Interviewer: What is the target?

Designer: An EVE domain-containing protein from Gammaproteobacteria, possibly just one domain of it.

Interviewer: And the site, given these sequences?

Target: MAVWLLKTEPGEFSIDDLAERGSDGEPWNGIRNYQARNFLREMQVGDLVLIYHSACATPGIVGLAEVIRDAYPDPDALNPESRYFDPKSHADNIRWSLIDVRFLQKYSAPLSLKAIKAEPSLGEMKLVNSSRLSVSPVTEAEYQTLCSLLHVDAMGNALD

Starting binder, a 64-residue minibinder: SLLERMVDHGTPAEREEARRILIAMIYKAIHDKMKKYGRGATHSEYRAWKDEVVALIELLARAQ

Modelled complex:
Amino acid sequence: MAVWLLKTEPGEFSIDDLAERGSDGEPWNGIRNYQARNFLREMQVGDLVLIYHSACATPGIVGLAEVIRDAYPDPDALNPESRYFDPKSHADNIRWSLIDVRFLQKYSAPLSLKAIKAEPSLGEMKLVNSSRLSVSPVTEAEYQTLCSLLHVDAMGNALD
Amino acid sequence: SLLERMVDHGTPAEREEARRILIAMIYKAIHDKMKKYGRGATHSEYRAWKDEVVALIELLARAQ
């Protein structure tokens, strides 16, 4: 079971929007960076996903999700009416991929980017040193530290 | 369908011709799905459209 981090702008699609999708989850569309796409293609059903809110007042990790569908072709790449249209993609060679995620948990005390940057053991996180990357892996050691800072177990349950 | 059965069971020449026809039909179906995708689609409509197009893309990969 691997752990990943996905960035989203909460004004476009928030952790609350993901929670509202319920068990059907959400196709994570709009990924148009090759490194990010390659990470999507490494994901497996059952992998954990940290949801990170960007471009908002307090950027940070706000919740946990689970991968429920392995990478598949992104059909928005073929649609000229889509904001994610890619004229270099064709039906027999689609350059972009989707995965589907499902809500698991919204953290009661989100972990801000500021708090993450203040933690020395997280200094090598892609979130910290590759800030433009919207899909990134999280190591087991990094995840354990993040769970400690969030006061949750590995499945996102509060440790009270 | 009859065309899919011809791809599976015809002579080599019949299978090749049926495969070409099937591929052309799949490209047209994908094209038609793009023309019918409307602005302001609901989340449910988007998911249905996505699943239908992905199924056609996967069918195309198998036909080639």

Designer: The site is mostly loops and short helices, spanning target residues R21 to N29, R69 to E81 and H90 to L98. The binder faces it with helices 2 and 3. All structures and outcomes here are computed, with each substitution's effect inferred from a prediction rather than measured.

Interviewer: What does M34Q+A61Q do to the starting binder?

Designer: It is predicted to improve binding. In helix 2, M34 lay against target L78 and N79, whereas Q34 hydrogen-bonds to N79 and rests on E81, plausibly suiting that polar loop. Q61, in helix 3, only grazes target P73. Binder R19 also gains a salt bridge to target D92. Neither substitution is isolated, and both carry forward in the best design so far.

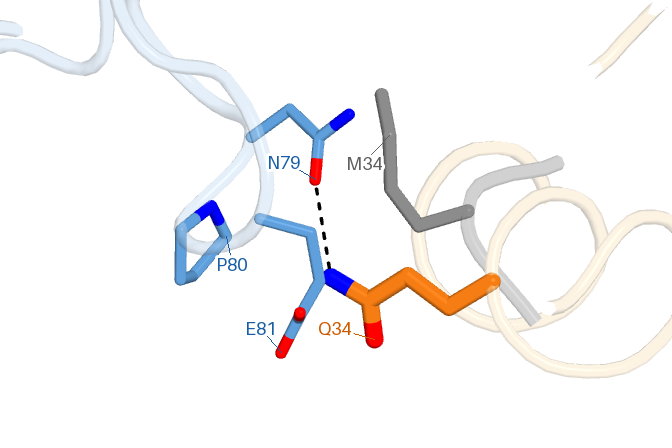
M34Q near target N79, P80 and E81, with the old binder laid onto the new pose, the old side chain gray, the new orange and target residues blue. Only one of the repeated predictions is pictured each time, with dashes for its possible hydrogen bonds; the discussion ignores those that don't recur across predictions.

Interviewer: What about Y27G+K50R?

Designer: That variant is predicted to bind worse. Glycine removes the tyrosine's packing and backbone hydrogen bond with target A91, and may loosen helix 2. R50, in helix 3, gains a salt bridge to target D100 but loses the lysine's contact with P27.

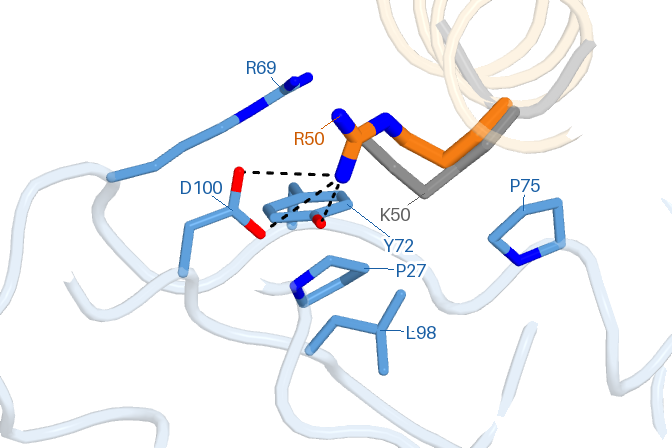
K50R with target P27, R69, Y72, P75, L98 and D100.

Interviewer: And Y27M+H43Y?

Designer: Predicted binding is worse. M27 hardly reaches target A91. In helix 3, Y43 trades the histidine's hydrogen bond to target R21 for bonds to E26 and the G25 backbone, which apparently do not offset the losses.

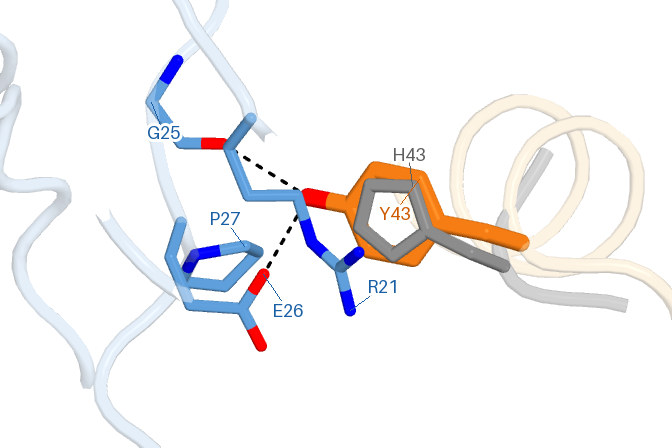
H43Y with target R21, G25, E26 and P27.

Interviewer: How does Y27F+I57V fare?

Designer: It is predicted to impair binding. Phenylalanine lacks tyrosine's hydroxyl and makes no stable contact, so that group may hold the ring against target A91. The shorter V57, in helix 3, keeps target P73 and I94 but loses P75. Either loss could matter.

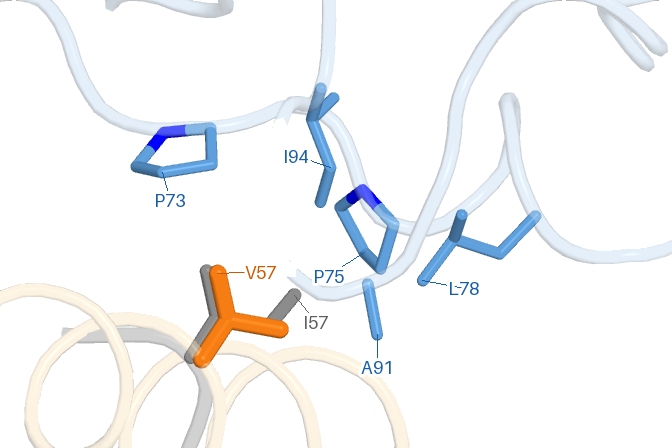
I57V with target P73, P75, L78, A91 and I94.

Interviewer: What happens with H43N+D51Y in helix 3?

Designer: The binder is predicted to bind worse. N43 merely brushes target R21, losing the hydrogen bond. Y51 lies against target R69 and Y72 and hydrogen-bonds to D100, but gives up the aspartate's salt bridge with R69. That positive residue may prefer an acidic partner.

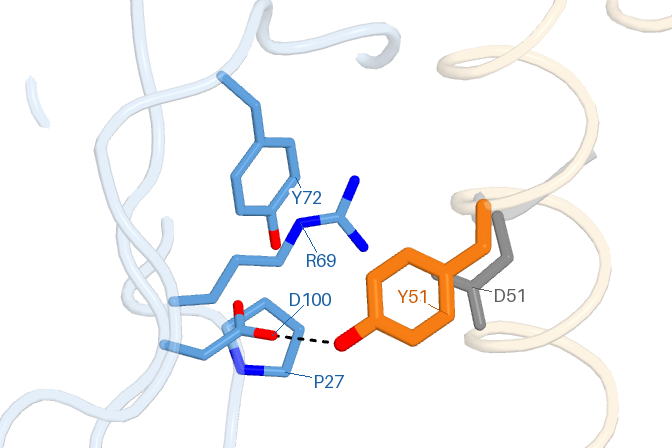
D51Y with target P27, R69, Y72 and D100.

Interviewer: What about Q34G+Q64M?

Designer: Predicted binding is essentially unchanged, so the pair is not kept. G34 still hydrogen-bonds to target N79, through backbone, perhaps making the glutamine dispensable. At the binder's C-terminus, M64 replaces a hydrogen bond to the backbone of target D92 with packing. Binder R19 loses its salt bridge.

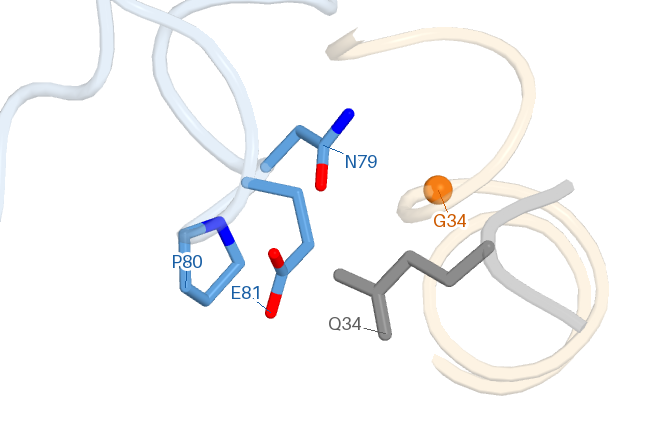
Q34G with target N79, P80 and E81.

Interviewer: And R19K+Q34I, both in helix 2?

Designer: They are predicted to impair binding. K19 loses the bridge to target D92, although the previous variant tolerated that loss. I34 sits against target L78 and N79 without a hydrogen bond, and binder I23 and I26 leave target A91. A hydrophobic residue at 34 may seat the helix differently.

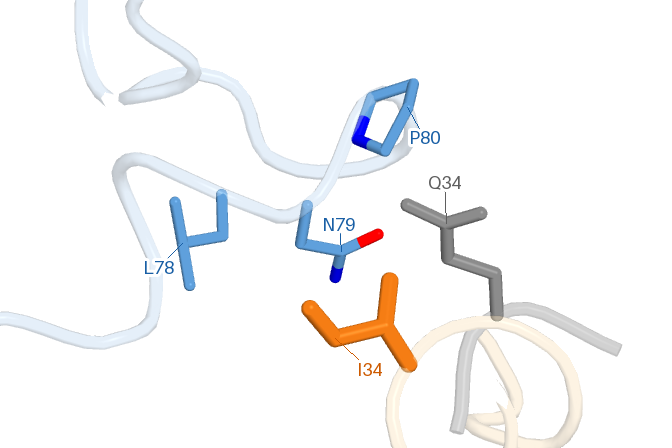
Q34I with target L78, N79 and P80, the old binder laid onto the new pose.

Interviewer: What does H43Q+K50Y do?

Designer: This variant is predicted to bind far worse. Q43 touches target R21 without hydrogen-bonding. Y50 bonds to target D74 instead of Y72 and loses P27, while binder Y46 stops packing on target D76. A rigid ring may fit poorly where a flexible lysine lay.

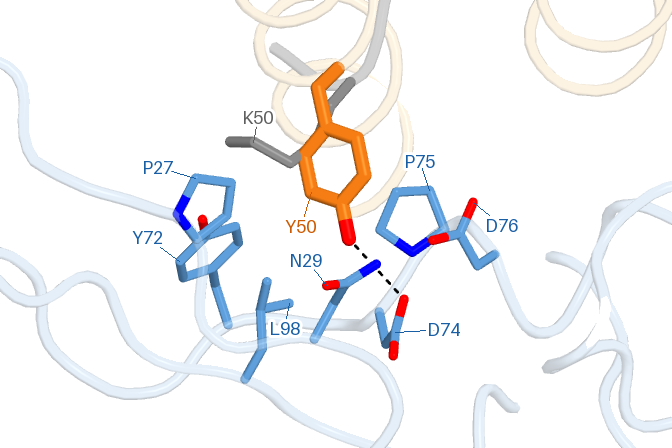
K50Y with target P27, N29, Y72, D74, P75, D76 and L98.

Interviewer: How about I26Y+R47N?

Designer: Predicted binding is far worse. Before, I26 in helix 2 rested on target A91, and R47 in helix 3 hydrogen-bonded to the backbone of target D24 and G25. The variant cannot be placed reliably, so there are no new contacts to explain the drop.

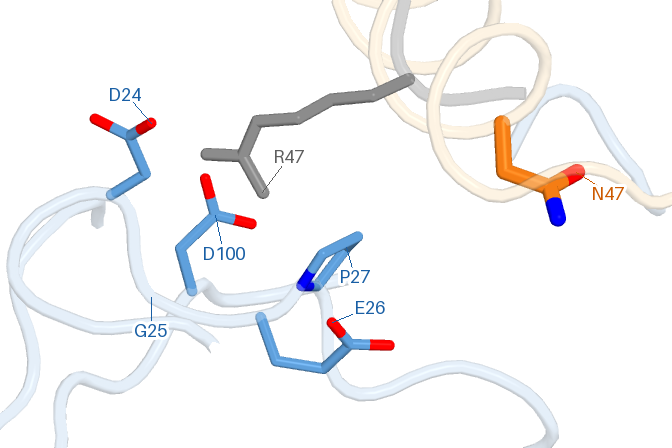
R47N with target D24, G25, E26, P27 and D100, the variant laid onto the earlier design's pose.

Interviewer: And Q34L+I57V?

Designer: Together they are predicted to impair binding severely. L34 gives up the hydrogen bond to target N79 and packs as I34 did, with binder I23 and I26 again leaving target A91. V57 again loses target P75. Weakened contacts on both helices may add up.

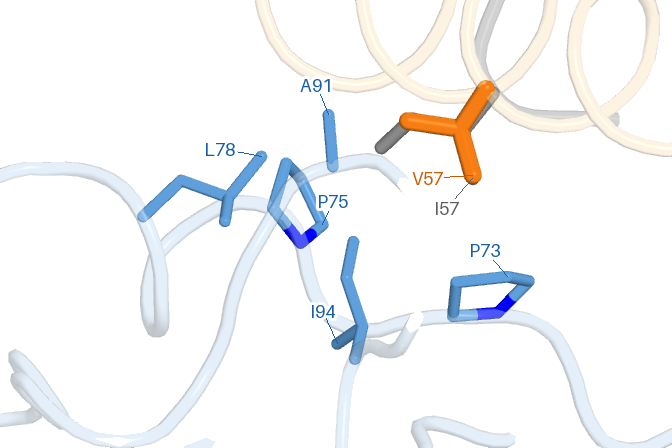
I57V with target P73, P75, L78, A91 and I94.

Interviewer: What comes of V54L+L60F in helix 3?

Designer: It is predicted to bind much worse. L54 adds target P73 to the valine's Y72 and P75, and F60 stays on A91 and D92. However, binder I57 loses target P73, and binder I26 and Y27 stop packing on A91. The larger side chains may displace their neighbors.

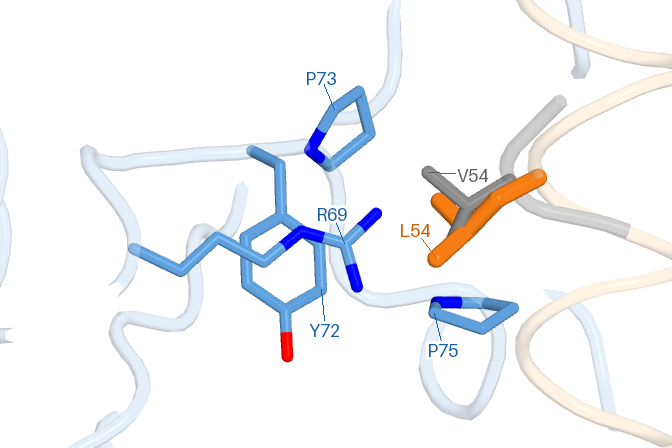
V54L with target R69, Y72, P73 and P75.

Interviewer: What about I26T+K50Y?

Designer: The pair is predicted to impair binding greatly. T26 still touches target A91, though it is smaller and more polar. Y50 again swaps the hydrogen bond with target Y72 for one with D74, and binder Y46 again loses its packing on D76. The repetition casts suspicion on Y50 without isolating it.

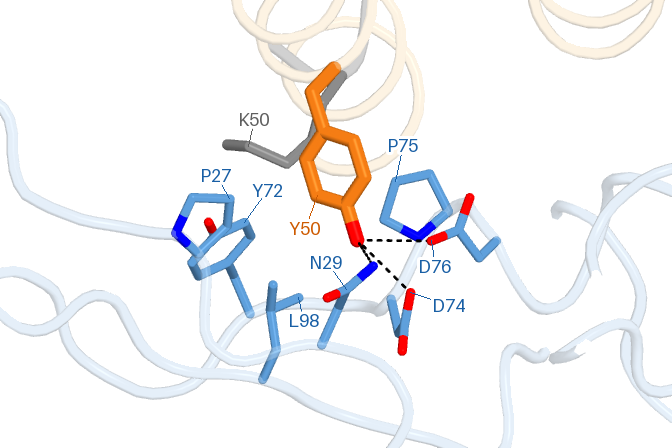
K50Y with target P27, N29, Y72, D74, P75, D76 and L98.

Interviewer: And I30F+H43L?

Designer: Predicted binding is much worse. In helix 2, F30 adds target P75 to the isoleucine's L78 and N79, but binder Q34 loses its hydrogen bond, possibly through crowding. Leucine cannot hydrogen-bond to target R21 as H43 did. New salt bridges from binder R47 to target D24 and E26 seem not to compensate.

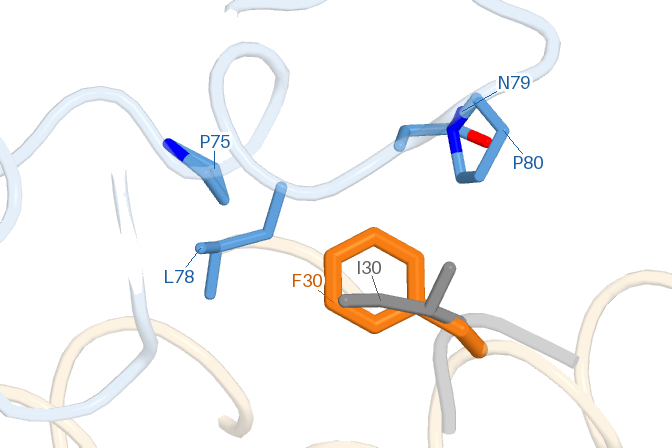
I30F with target P75, L78, N79 and P80.

Interviewer: How does Y27P+Q34K fare?

Designer: It is predicted to bind worse. Proline at 27 abandons target A91 and may distort helix 2. K34 forms a salt bridge with target E81 but loses the hydrogen bond to N79.

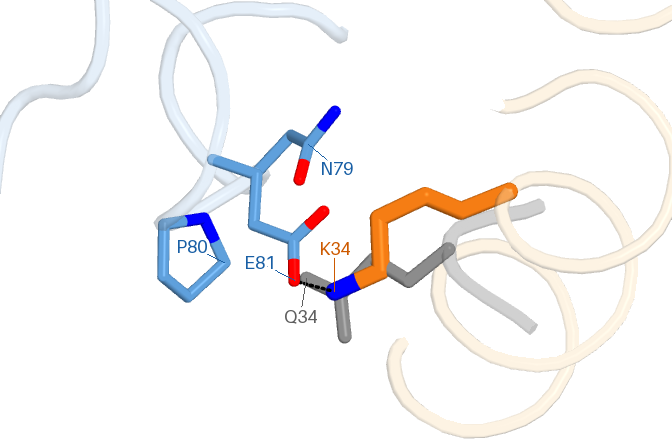
Q34K with target N79, P80 and E81.

Interviewer: What does K33Y+R47M do?

Designer: This pair is predicted to improve binding. Y33, in helix 2, only skims target N79, as the lysine did. M47 gives up the backbone hydrogen bonds to target D24 and G25 and settles on P27, whose nonpolar ring plausibly suits methionine. Binder Q34 also gains packing on N79. Credit cannot be divided, and both substitutions join the best design so far.

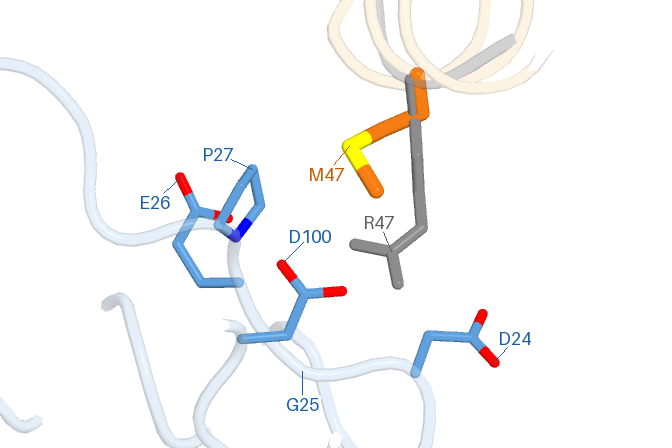
R47M with target D24, G25, E26, P27 and D100.

Interviewer: From there, what about I30H+R39K?

Designer: It is predicted to impair binding. H30 keeps target L78 and N79 and adds a hydrogen bond to the P75 backbone, but puts a polar ring against a leucine. In the binder's loop, K39 loses the arginine's salt bridge and backbone hydrogen bond with target E81, perhaps for lack of reach.

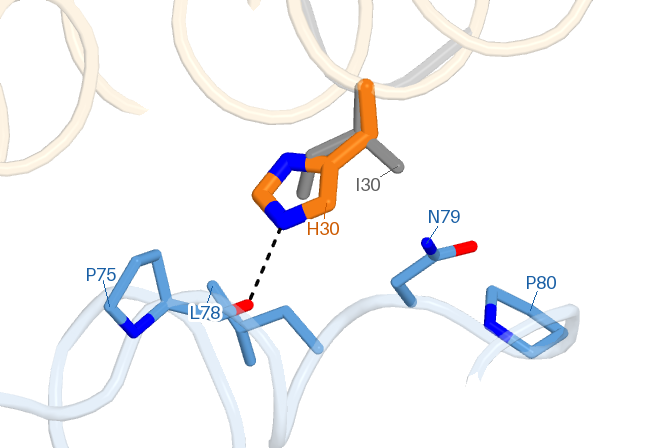
I30H with target P75, L78, N79 and P80.

Interviewer: And V53H+E58A in helix 3?

Designer: That variant is predicted to bind far worse. H53 touches target P75 as the valine did, and A58 loses only faint contacts with R69, Y72 and P73. The contacts do not explain so large a drop, though histidine may be too bulky or polar here.

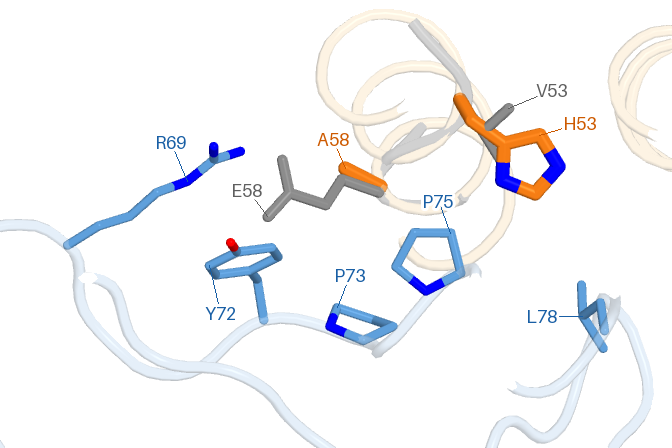
V53H+E58A with target R69, Y72, P73, P75 and L78.

Interviewer: What about R19S+Q64R?

Designer: Predicted binding stays about level, and the pair is not kept. S19 loses the salt bridge to target D92, while R64 rests against that residue, which Q64 only grazed. Either the bridge matters little or R64 compensates.

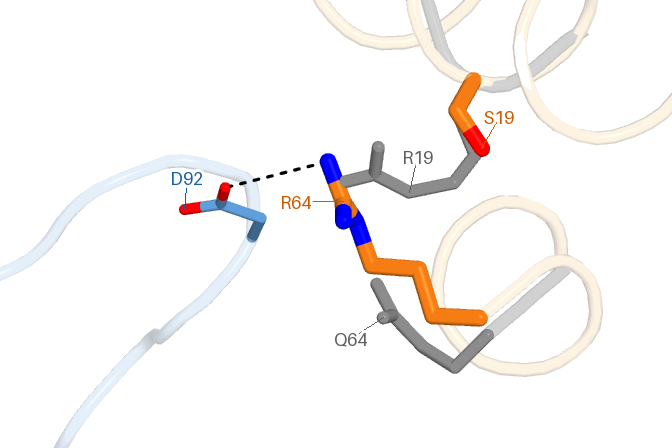
R19S+Q64R with target D92.

Interviewer: Which design is best overall?

Designer: The one carrying M34Q+A61Q+K33Y+R47M. It is predicted to bind far better than the start, with a confidently modelled interface.

Final binder: SLLERMVDHGTPAEREEARRILIAMIYKAIHDYQKKYGRGATHSEYMAWKDEVVALIELLQRAQ

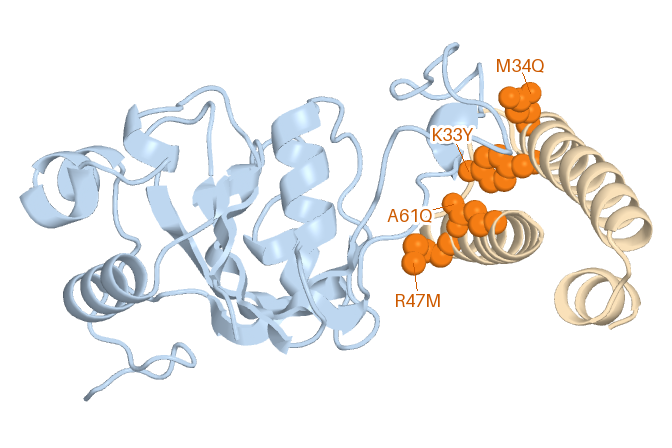
The whole final complex, with the target pale blue, the binder pale orange and side chains that differ from the start as orange spheres.

Interviewer: So what does this target want from a binder?

Designer: Substitutions came in pairs, so single-position preferences are inferences. The predictions favor compact hydrophobic residues, binder V53, V54 and I57, over the target's Y72, P73 and P75, with W49 alongside. Binder I30 covers target L78, and M47 covers P27. Around target A91, they favor binder I23, I26, L60 and Y27, with its hydrogen-bonding hydroxyl.

Among polar contacts, they favor binder H43 to target R21, Y46 to D76, K50 to Y72, D51 to R69, R39 to E81 and Q34 to N79. Glycine at 34 is tolerated, and binder positions 19 and 64 appear flexible.

The predictions argue against replacing binder Y27 or H43, using isoleucine or leucine at 34, placing tyrosine at 50, shortening I57, or adding bulk at 30, 53, 54 and 60. An extra hydrogen bond or salt bridge is no guarantee of better predicted binding when existing contacts are lost.